# Nanobody swaps against a Rhizobium head decoration protein

The target is a head decoration protein from Rhizobium.

Target sequence: MAEFVGAHVEMGIAVKAGGSELFHPIWSETIALGGTTTQEAAGAPTLKDITVAGTLVFRVRAQSAGPIFVAKGKTPDATKAVSTAPASARAHLLASEKRDFPAAVGDKITIVSAA

Starting nanobody, numbered sequentially along the chain: QVQLQESGGGLVQAGDSLRLSCTTSGSTSSITYVGWFRQAPGEEREFGASINYLGFRFYADSVKGRFTISRDNAKNTVYLQMNSLKAEDTAVYYCAATDEYSYRNPEAYDYWGQGTQVTVSS

The predicted pose of the binder on its target:
């Protein structure tokens, strides 16, 4: 058995309907500490055959081993303690925490250990 | 059990346009992405563009603004419209399909067409 290390990142559509949350993944990628997703966020298309309702997000699930810092952006950097323009802000996720972030076109996710 | 057939390649001049087609058949209900990859002589196969089952489109930086991927579900066909072609676009173009949630990684794609040659002369 192997413990999960790093983060699992999904870009997808989060939909709330009648007290339930549905999530429609567009892409997913597991990254190691210090890693950055190779896949990036895209904007929602206009689909005449399919009605897409919901919010485009990155969904990040942190490792069980310890907390992580998460940053998003075109060149994200989770090592900065203070958000600086134009650098990305970072978020602190507890071990095993799942959190959604707004997904802007071209963004990627990077993570580092926060332990 | 998924078959892919490319068409539309050829010899063109720099600055020209060309449209590639990829017809899909077989057991396609689980397919999440159809994409175009290309391979120049002596190089690794590289991502060009892909479209998912919901219509999300993704492009390599080298082709953004010049290439457009689209789909006609009635014809089970995915198109790659290539505009403003450059000599560096010369390659064999492959259509590929996957049931994974990965749009650019060729290792995630299980089904591949035979390829169609695109040659752009300067």
């Amino acid at each position: 058995m192997a413990e999960f290390v790093g983060a699992h990142v999904e870009m997808g559509i989060a939909v709330k309907a009648g007290g339930s949350e549905l999530f429609h993944p567009i892409w997913s990628e597991t990254i190691a500490l210090g890693g950055t997703t190779t896949q990036e966020a895209a904007g929602a298309p206009t689909l005449k055959d399919i009605t897409v309702a919901g919010t485009l997000v990155f969904r990040v699930r942190a490792q069980s081993a310890g907390p992580i810092f998460v940053a998003k952006g075109k060149t994200p950097d989770a090592t900065k303690a203070v958000s600086t323009a134009p650098a990305s802000a970072r978020a602190h996720l507890l071990a095993s925490e799942k959190r959604d972030f707004p997904a802007a076109v071209g963004d990627k996710i990077t993570i580092v250990s926060a332990a | 059990q998924v078959q892919l057939q490319e068409s539309g390649g050829g010899l063109v001049q720099a600055g020209d346009s060309l449209r590639l087609s990829c017809t899909t058949s077989g057991s396609t209900s689980s397919i999440t992405y159809v994409g175009w990859f290309r391979q120049a002589p002596g190089e690794e196969r590289e991502f060009g563009a892909s479209i998912n089952y919901l219509g999300f489109r993704f492009y390599a930086d080298s082709v953004k603004g010049r290439f457009t991927i689209s789909r006609d579900n009635a014809k089970n066909t995915v198109y790659l419209q290539m505009n403003s072609l450059k000599a560096e676009d010369t390659a064999v173009y492959y259509c590929a399909a996957t049931d994974e949630y990965s749009y650019r990684n060729p290792e995630a794609y299980d089904y591949w067409g035979q390829g169609t040659q695109v040659t752009v002369s300067s």

All structures and binding outcomes here are in silico predictions from a model, not measurements.

## The target's P25–S28 strand and its neighbors

The first mutant, Y33->F/S102->N, is predicted to strengthen binding. In CDR1, Y33 hydrogen-bonds to the backbone of target I26, whereas F33, lacking the hydroxyl, rests against that residue. In CDR3, S102 only grazes target Q39, and the longer N102 packs against it. The binder's R104 also trades its contact with Q39 for a hydrogen bond to the backbone of target T38. Closer packing may explain the gain, though neither swap is tested alone. This mutant becomes the parent, the design on which further swaps are made.

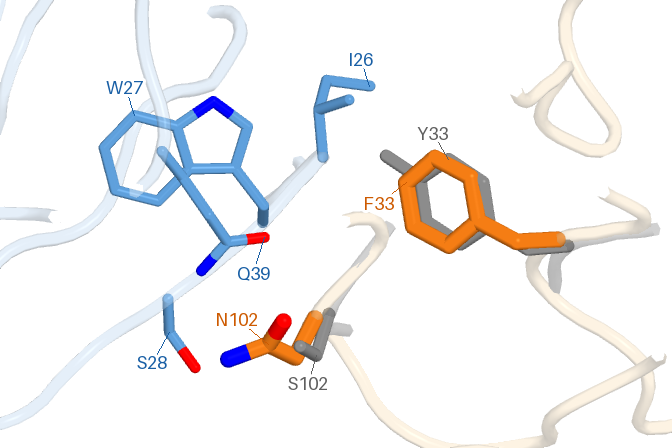
Y33->F/S102->N near target I26 and Q39, with old side chains in gray, new ones in orange and target residues in blue. Dashes in these pictures mark polar contacts in a single prediction; only those that persist from model to model count as bonds in the text.

Y101->I/Y103->H underperforms badly in silico. In the parent's CDR3, Y101 lies over target P25, I26 and W27 and pairs backbone to backbone with S28. Y103 packs against target W27 and Q39 and hydrogen-bonds with Q39 and the backbone of E40. With both replaced, the model cannot place the nanobody reliably, perhaps because too much aromatic surface goes at once. The parent stays.

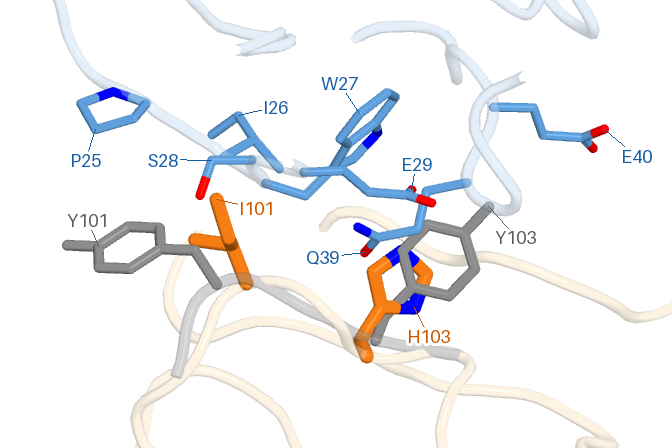
Y101->I/Y103->H laid onto the parent's pose, near target P25, W27, Q39 and E40.

F56->W/Y101->M is predicted to be very harmful. F56, in CDR2, covers a largely nonpolar target patch that includes I13, I26, P45 and L56. Tryptophan enlarges that ring, while methionine replaces the ring at 101 with a flexible chain. Both are reasonable choices for nonpolar surfaces, yet no dependable pose emerges, and the contacts do not say why. The pair is dropped.

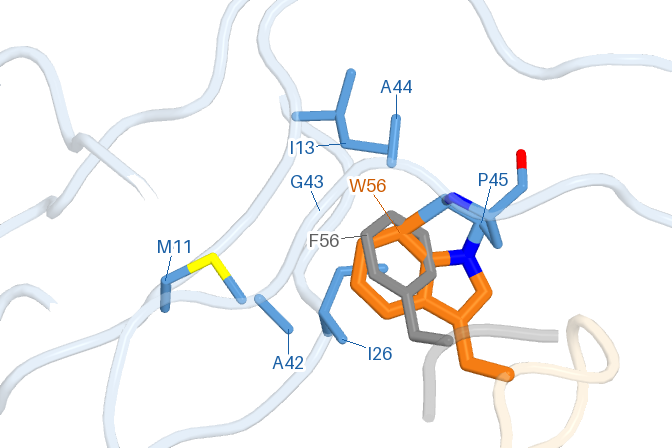
F56->W beside target M11, I13, I26 and P45.

E100->K/Y101->M outperforms the parent in silico. M101 keeps the tyrosine's contacts with target P25, I26 and W27, along with the backbone bond to S28, so this site evidently does not require a ring. Binder position 100 reverses its charge but has no lasting contact with the target before or after. The contacts therefore leave the gain unexplained. Both swaps enter the new parent.

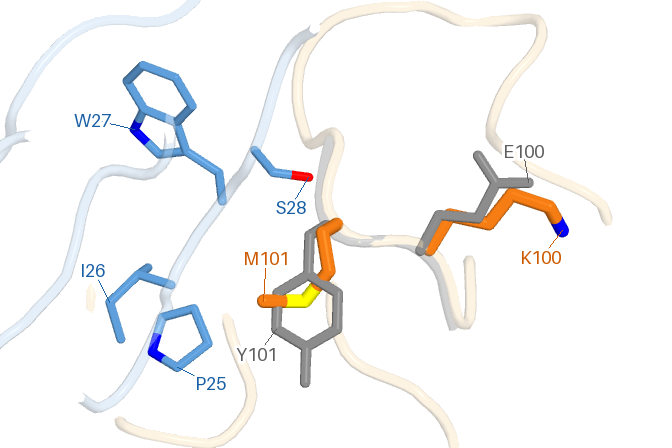
Y101->M and E100->K, with target P25, I26, W27 and S28.

## Aromatic contacts around target W27

L54->E/Y103->W is predicted to weaken binding sharply. In CDR2, L54 touches target I50, while E54 instead hydrogen-bonds to target H24. W103 still lies against target W27 and Q39 and now touches E40, but loses the hydrogen bond to the E40 backbone.

The whole pose shifts. Binder R104 gains a salt bridge to target E40 and binder N105 a hydrogen bond to T38, but F33 leaves target I26 and F56 leaves G43 and A44. The new polar contacts apparently do not repay what is lost, and the mutant is set aside.

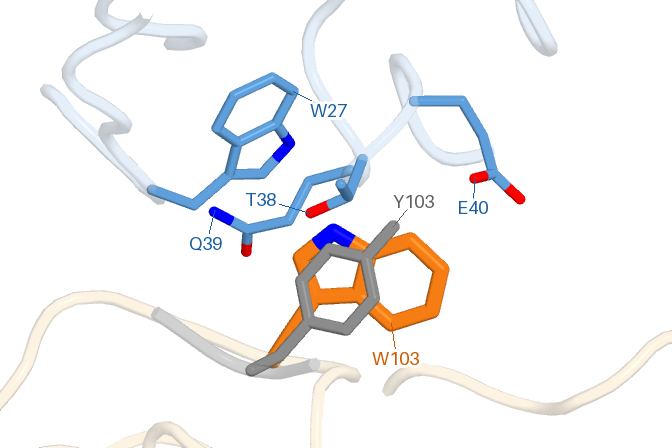
Y103->W among target W27, T38, Q39 and E40.

A large predicted loss of binding also follows F58->L/R104->N. The parent's F58, in CDR2, spans target M11, I26, W27 and A42, of which the smaller leucine reaches only A42. N104 keeps the arginine's contact with target T38 and adds hydrogen bonds to it, while binder F33 loses touch with I26. The thinner nonpolar packing is the likelier cause, and the parent is retained.

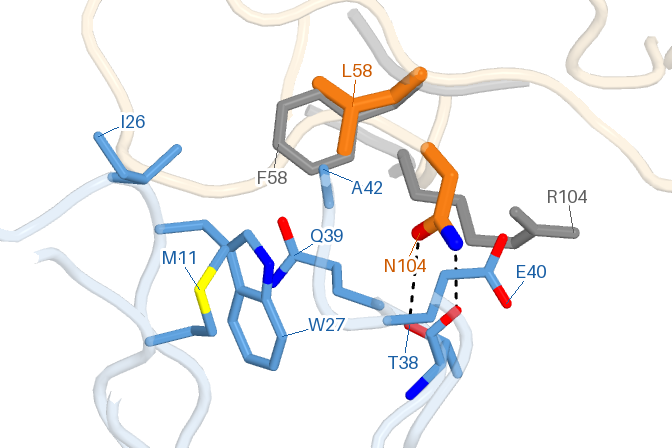
F58->L/R104->N with target M11, I26, W27, T38 and A42.

M101->L/Y103->K is predicted to do serious harm, and leaves no trustworthy pose. Leucine is a modest change for the methionine on the target's P25–W27 stretch. Lysine is more drastic, putting a flexible, charged chain where a ring lay against target W27. That makes 103 the stronger suspect, but the two effects cannot be separated. Neither swap is kept.

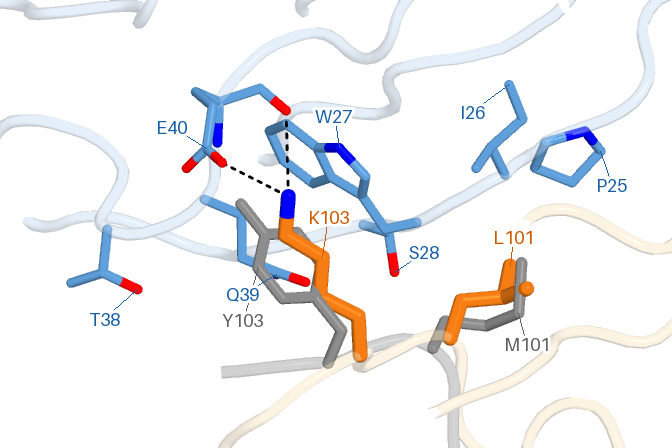
M101->L/Y103->K near target P25, W27, Q39 and E40.

## CDR2 and the patch around target I13 and P45

F56->V/N102->S underperforms in silico. The parent's F56 contacts target M11, I13, I26, A42 through P45, and L56. Valine keeps only I26 from that patch and picks up I50, while S102 again scarcely reaches target Q39.

Elsewhere, binder Y53 gains a hydrogen bond to the backbone of target P25, and binder R57 forms a salt bridge with D49. However, M101 loses target I26 and R104 loses T38. Valine seems too small to cover the patch, although the serine may share the blame. The parent stands.

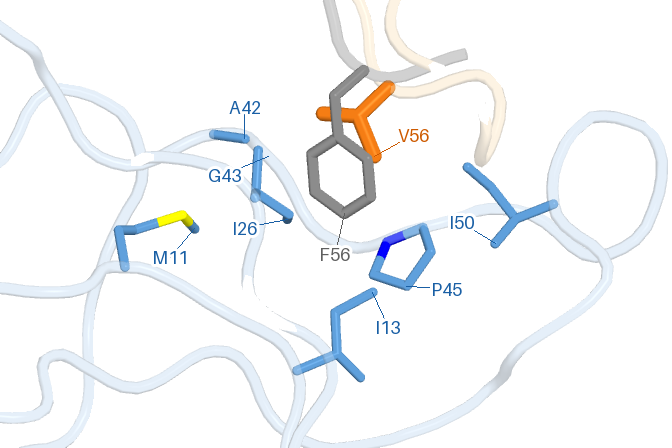
F56->V with target M11, I13, I26, P45 and I50.

With N52->V/F58->M, binding is predicted to weaken greatly, and the placement becomes uncertain. N52, in CDR2, only brushes target I26, though it could help shape its own loop. Methionine at 58 remains hydrophobic but lacks the flat face that phenylalanine offers target I26 and W27. Either change could matter, and both are discarded.

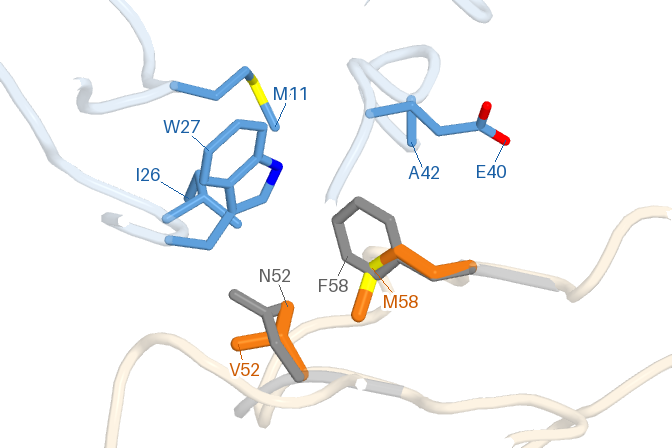
F58->M and N52->V laid onto the parent's pose, near target M11, I26, W27 and A42.

T32->K/L54->E/F56->W is predicted to be helpful. W56 covers the same target residues as F56, and its larger ring may fill the patch more fully. E54 gives up the leucine's contact with target I50 to lie against H24 and hydrogen-bond with it, a natural pairing of carboxylate and histidine. Position 32, in CDR1, makes no stable target contact as threonine or lysine. All three swaps pass into the new parent.

E54 and W56 each appeared earlier in a mutant that fared badly. W56 and M101 even coexist here, despite their poor showing together before. The effect of a swap evidently depends on the sequence around it.

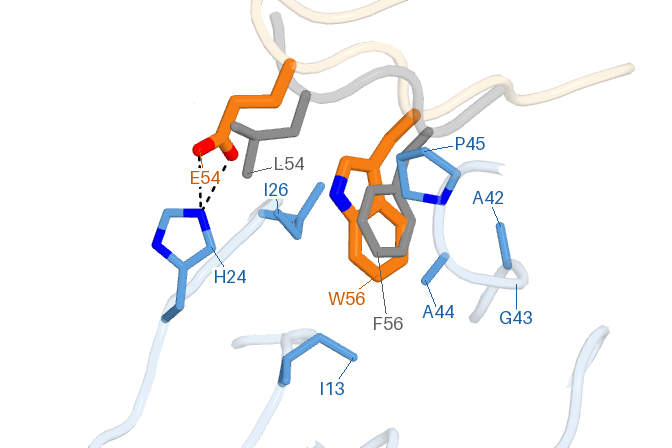
F56->W and L54->E with target I13, H24, I26 and P45.

W56->F/N102->S, which restores two starting residues, is predicted to be strongly harmful. The nanobody changes position, and F56 now touches target H24, P45, L47 and V52, having left most of the tryptophan's patch. Binder F58 moves off target M11, W27 and A42 and onto P45.

S102 hydrogen-bonds to target Q39, and binder R57 gains a backbone bond to T46 and a salt bridge to D49. Once more, added polar contacts do not seem to offset displaced aromatic packing. Since F56 covered the patch in earlier parents, ring size alone cannot explain the shift. The parent keeps W56 and N102.

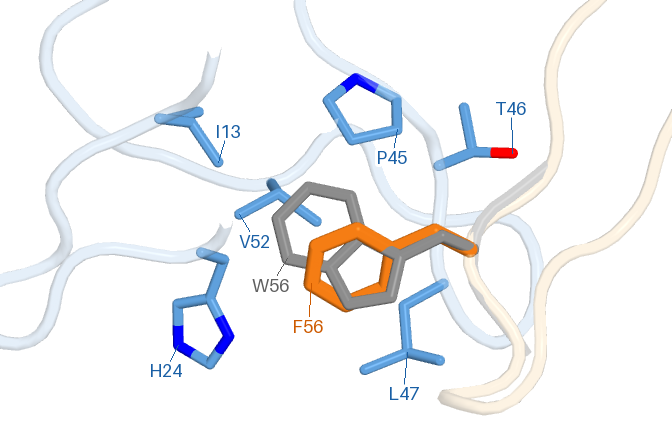
W56->F with the parent laid onto the mutant's pose, near target I13, H24, P45, L47 and V52.

## CDR3, CDR2 and the target's T38–E40 loop

M101->P/N102->P falls far below the parent in silico, with no reliable pose. M101 pairs its backbone with target S28, and N102 rests on target Q39. Proline has no amide hydrogen to donate and restricts backbone geometry, so two in a row plausibly distort this part of CDR3. The swaps go no further.

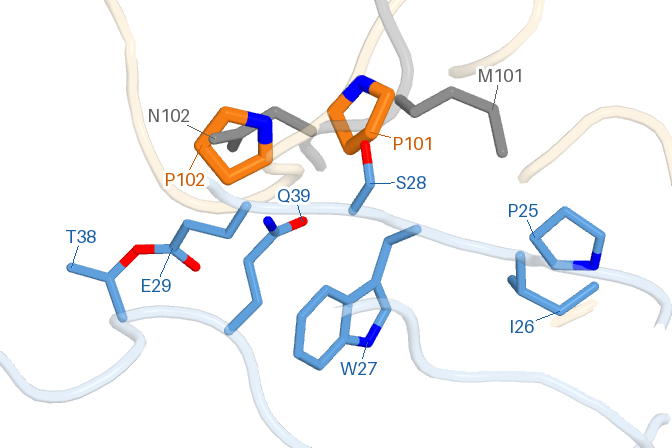
M101->P/N102->P laid onto the parent's pose, near target W27, S28 and Q39.

Y103->V/R104->S is predicted to weaken binding severely. The model finds no convincing placement once both side chains are shortened. Valine probably cannot span target W27 and Q39 or reach the E40 backbone, and serine offers target T38 much less surface than arginine. The parent is unchanged.

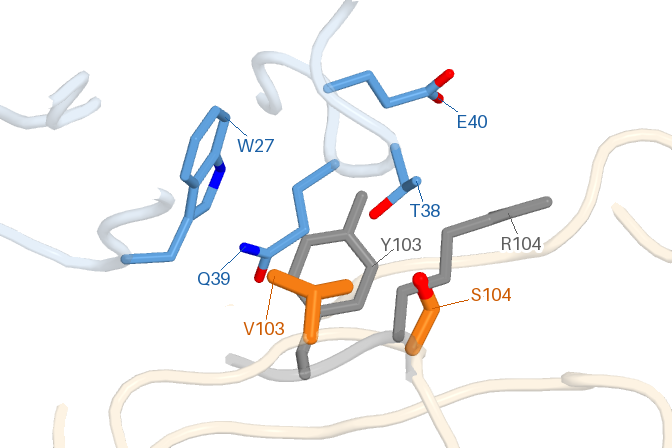
Y103->V/R104->S laid onto the parent's pose, with target W27, T38, Q39 and E40.

F58->W/Y103->F keeps both positions aromatic, and is predicted to be highly harmful. No pose is well supported. Tryptophan may be too bulky for the space among target M11, I26, W27 and A42. Phenylalanine lacks the hydroxyl that presumably bonds to the backbone of target E40. Aromatic character alone appears insufficient for at least one of these sites, and the mutant is dropped.

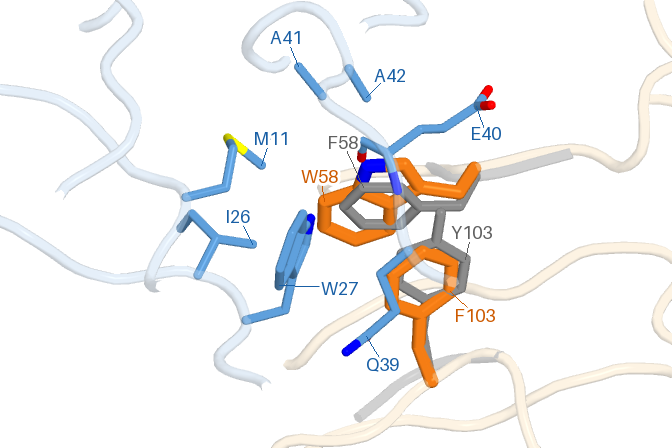
F58->W/Y103->F laid onto the parent's pose, near target M11, I26, W27, E40 and A42.

Y53->E/Y103->R underperforms by a wide margin in silico. The parent's Y53, in CDR2, has only slight contact with target H24, and glutamate there adds a negative charge beside the binder's E54. Arginine at 103 might look like a partner for target E40, but the tyrosine bonds to that residue's backbone and also packs on W27. The mutant has no credible pose to show a salt bridge, and is not kept.

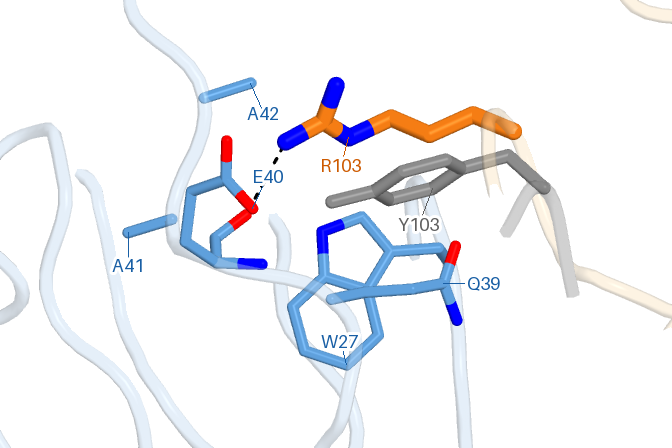
Y103->R beside target W27, Q39, E40 and A42.

The prediction for Y59->H/Y103->P is much weaker binding, again without a settled pose. Binder Y59 lies at the fringe of the interface, hardly meeting target E40. Proline at 103 removes the aromatic ring and constrains a backbone that hydrogen-bonds to target Q39, so it is the more probable culprit. The parent stays.

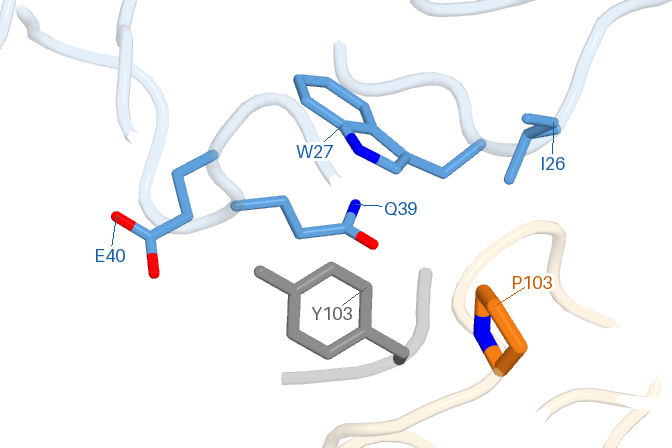
Y103->P near target I26, W27, Q39 and E40.

N52->L/E54->G/N102->D is predicted to be markedly harmful, leaving the nanobody's position unresolved. Leucine replaces a polar residue that just reaches target I26. Glycine removes the side chain that bonds to target H24 and may loosen CDR2. Aspartate brings a negative charge to the contact with target Q39, next to the acidic E40. Any of these could contribute, and none is carried forward.

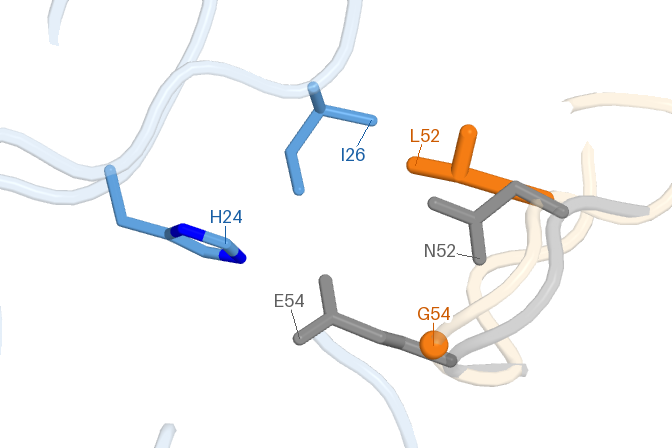
E54->G and N52->L laid onto the parent's pose, with target H24 and I26.

Y103->H/R104->S heavily underperforms the parent in silico and yields no dependable pose. Histidine retains a ring but is shorter than tyrosine, so it may be unable to both cover target W27 and reach the E40 backbone. Serine again removes the long side chain that lies on target T38. The parent remains in place.

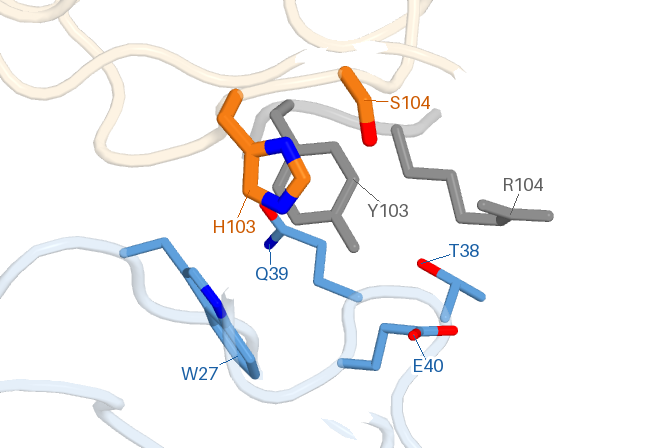
Y103->H/R104->S with target W27, T38, Q39 and E40.

## The whole interface

The best design is the parent produced by T32->K/L54->E/F56->W, which also carries Y33->F/S102->N and E100->K/Y101->M. It is predicted to bind far more strongly than the starting nanobody, and its interface is modelled with confidence.

Final sequence: QVQLQESGGGLVQAGDSLRLSCTTSGSTSSIKFVGWFRQAPGEEREFGASINYEGWRFYADSVKGRFTISRDNAKNTVYLQMNSLKAEDTAVYYCAATDKMNYRNPEAYDYWGQGTQVTVSS

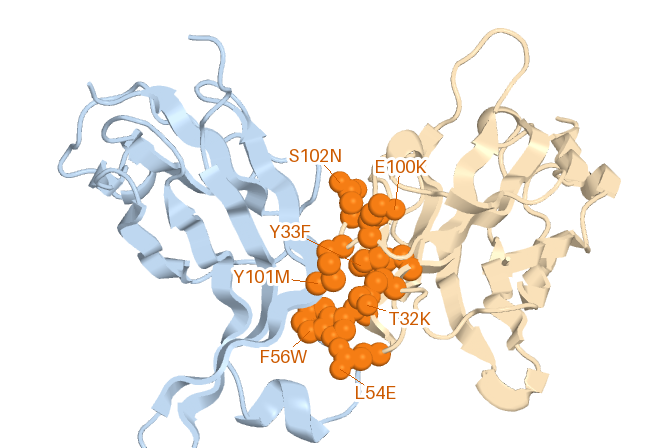
The whole final complex, with the target in pale blue, the binder in pale orange and side chains that differ from the start as orange spheres.

The predictions favor a binder that covers the target's nonpolar surface with CDR2. That means a large aromatic at binder position 56, tryptophan in the best design, over target M11, I13, I26, A42–P45 and L56. It also means phenylalanine at 58, against target M11, I26, W27 and A42. At the edge, binder E54 supplies a polar partner for target H24.

In CDR3, they favor methionine at 101, lying along target P25–W27 with its backbone paired to S28, followed by N102 on target Q39. Tyrosine at 103 combines packing on target W27 and Q39 with hydrogen bonds to Q39 and E40, and R104 lies on target T38. In the framework, binder K64 forms a salt bridge with target E40 while D61 puts a like charge nearby, but neither is varied here.

The predictions argue against shrinking position 56, putting prolines in the contacting stretch of CDR3, and trading broad packing for scattered polar bonds. Every mutant that replaces F58 or Y103 fares much worse. Each of those carries another swap too, so the case for keeping these two residues rests on a consistent pattern rather than an isolated test.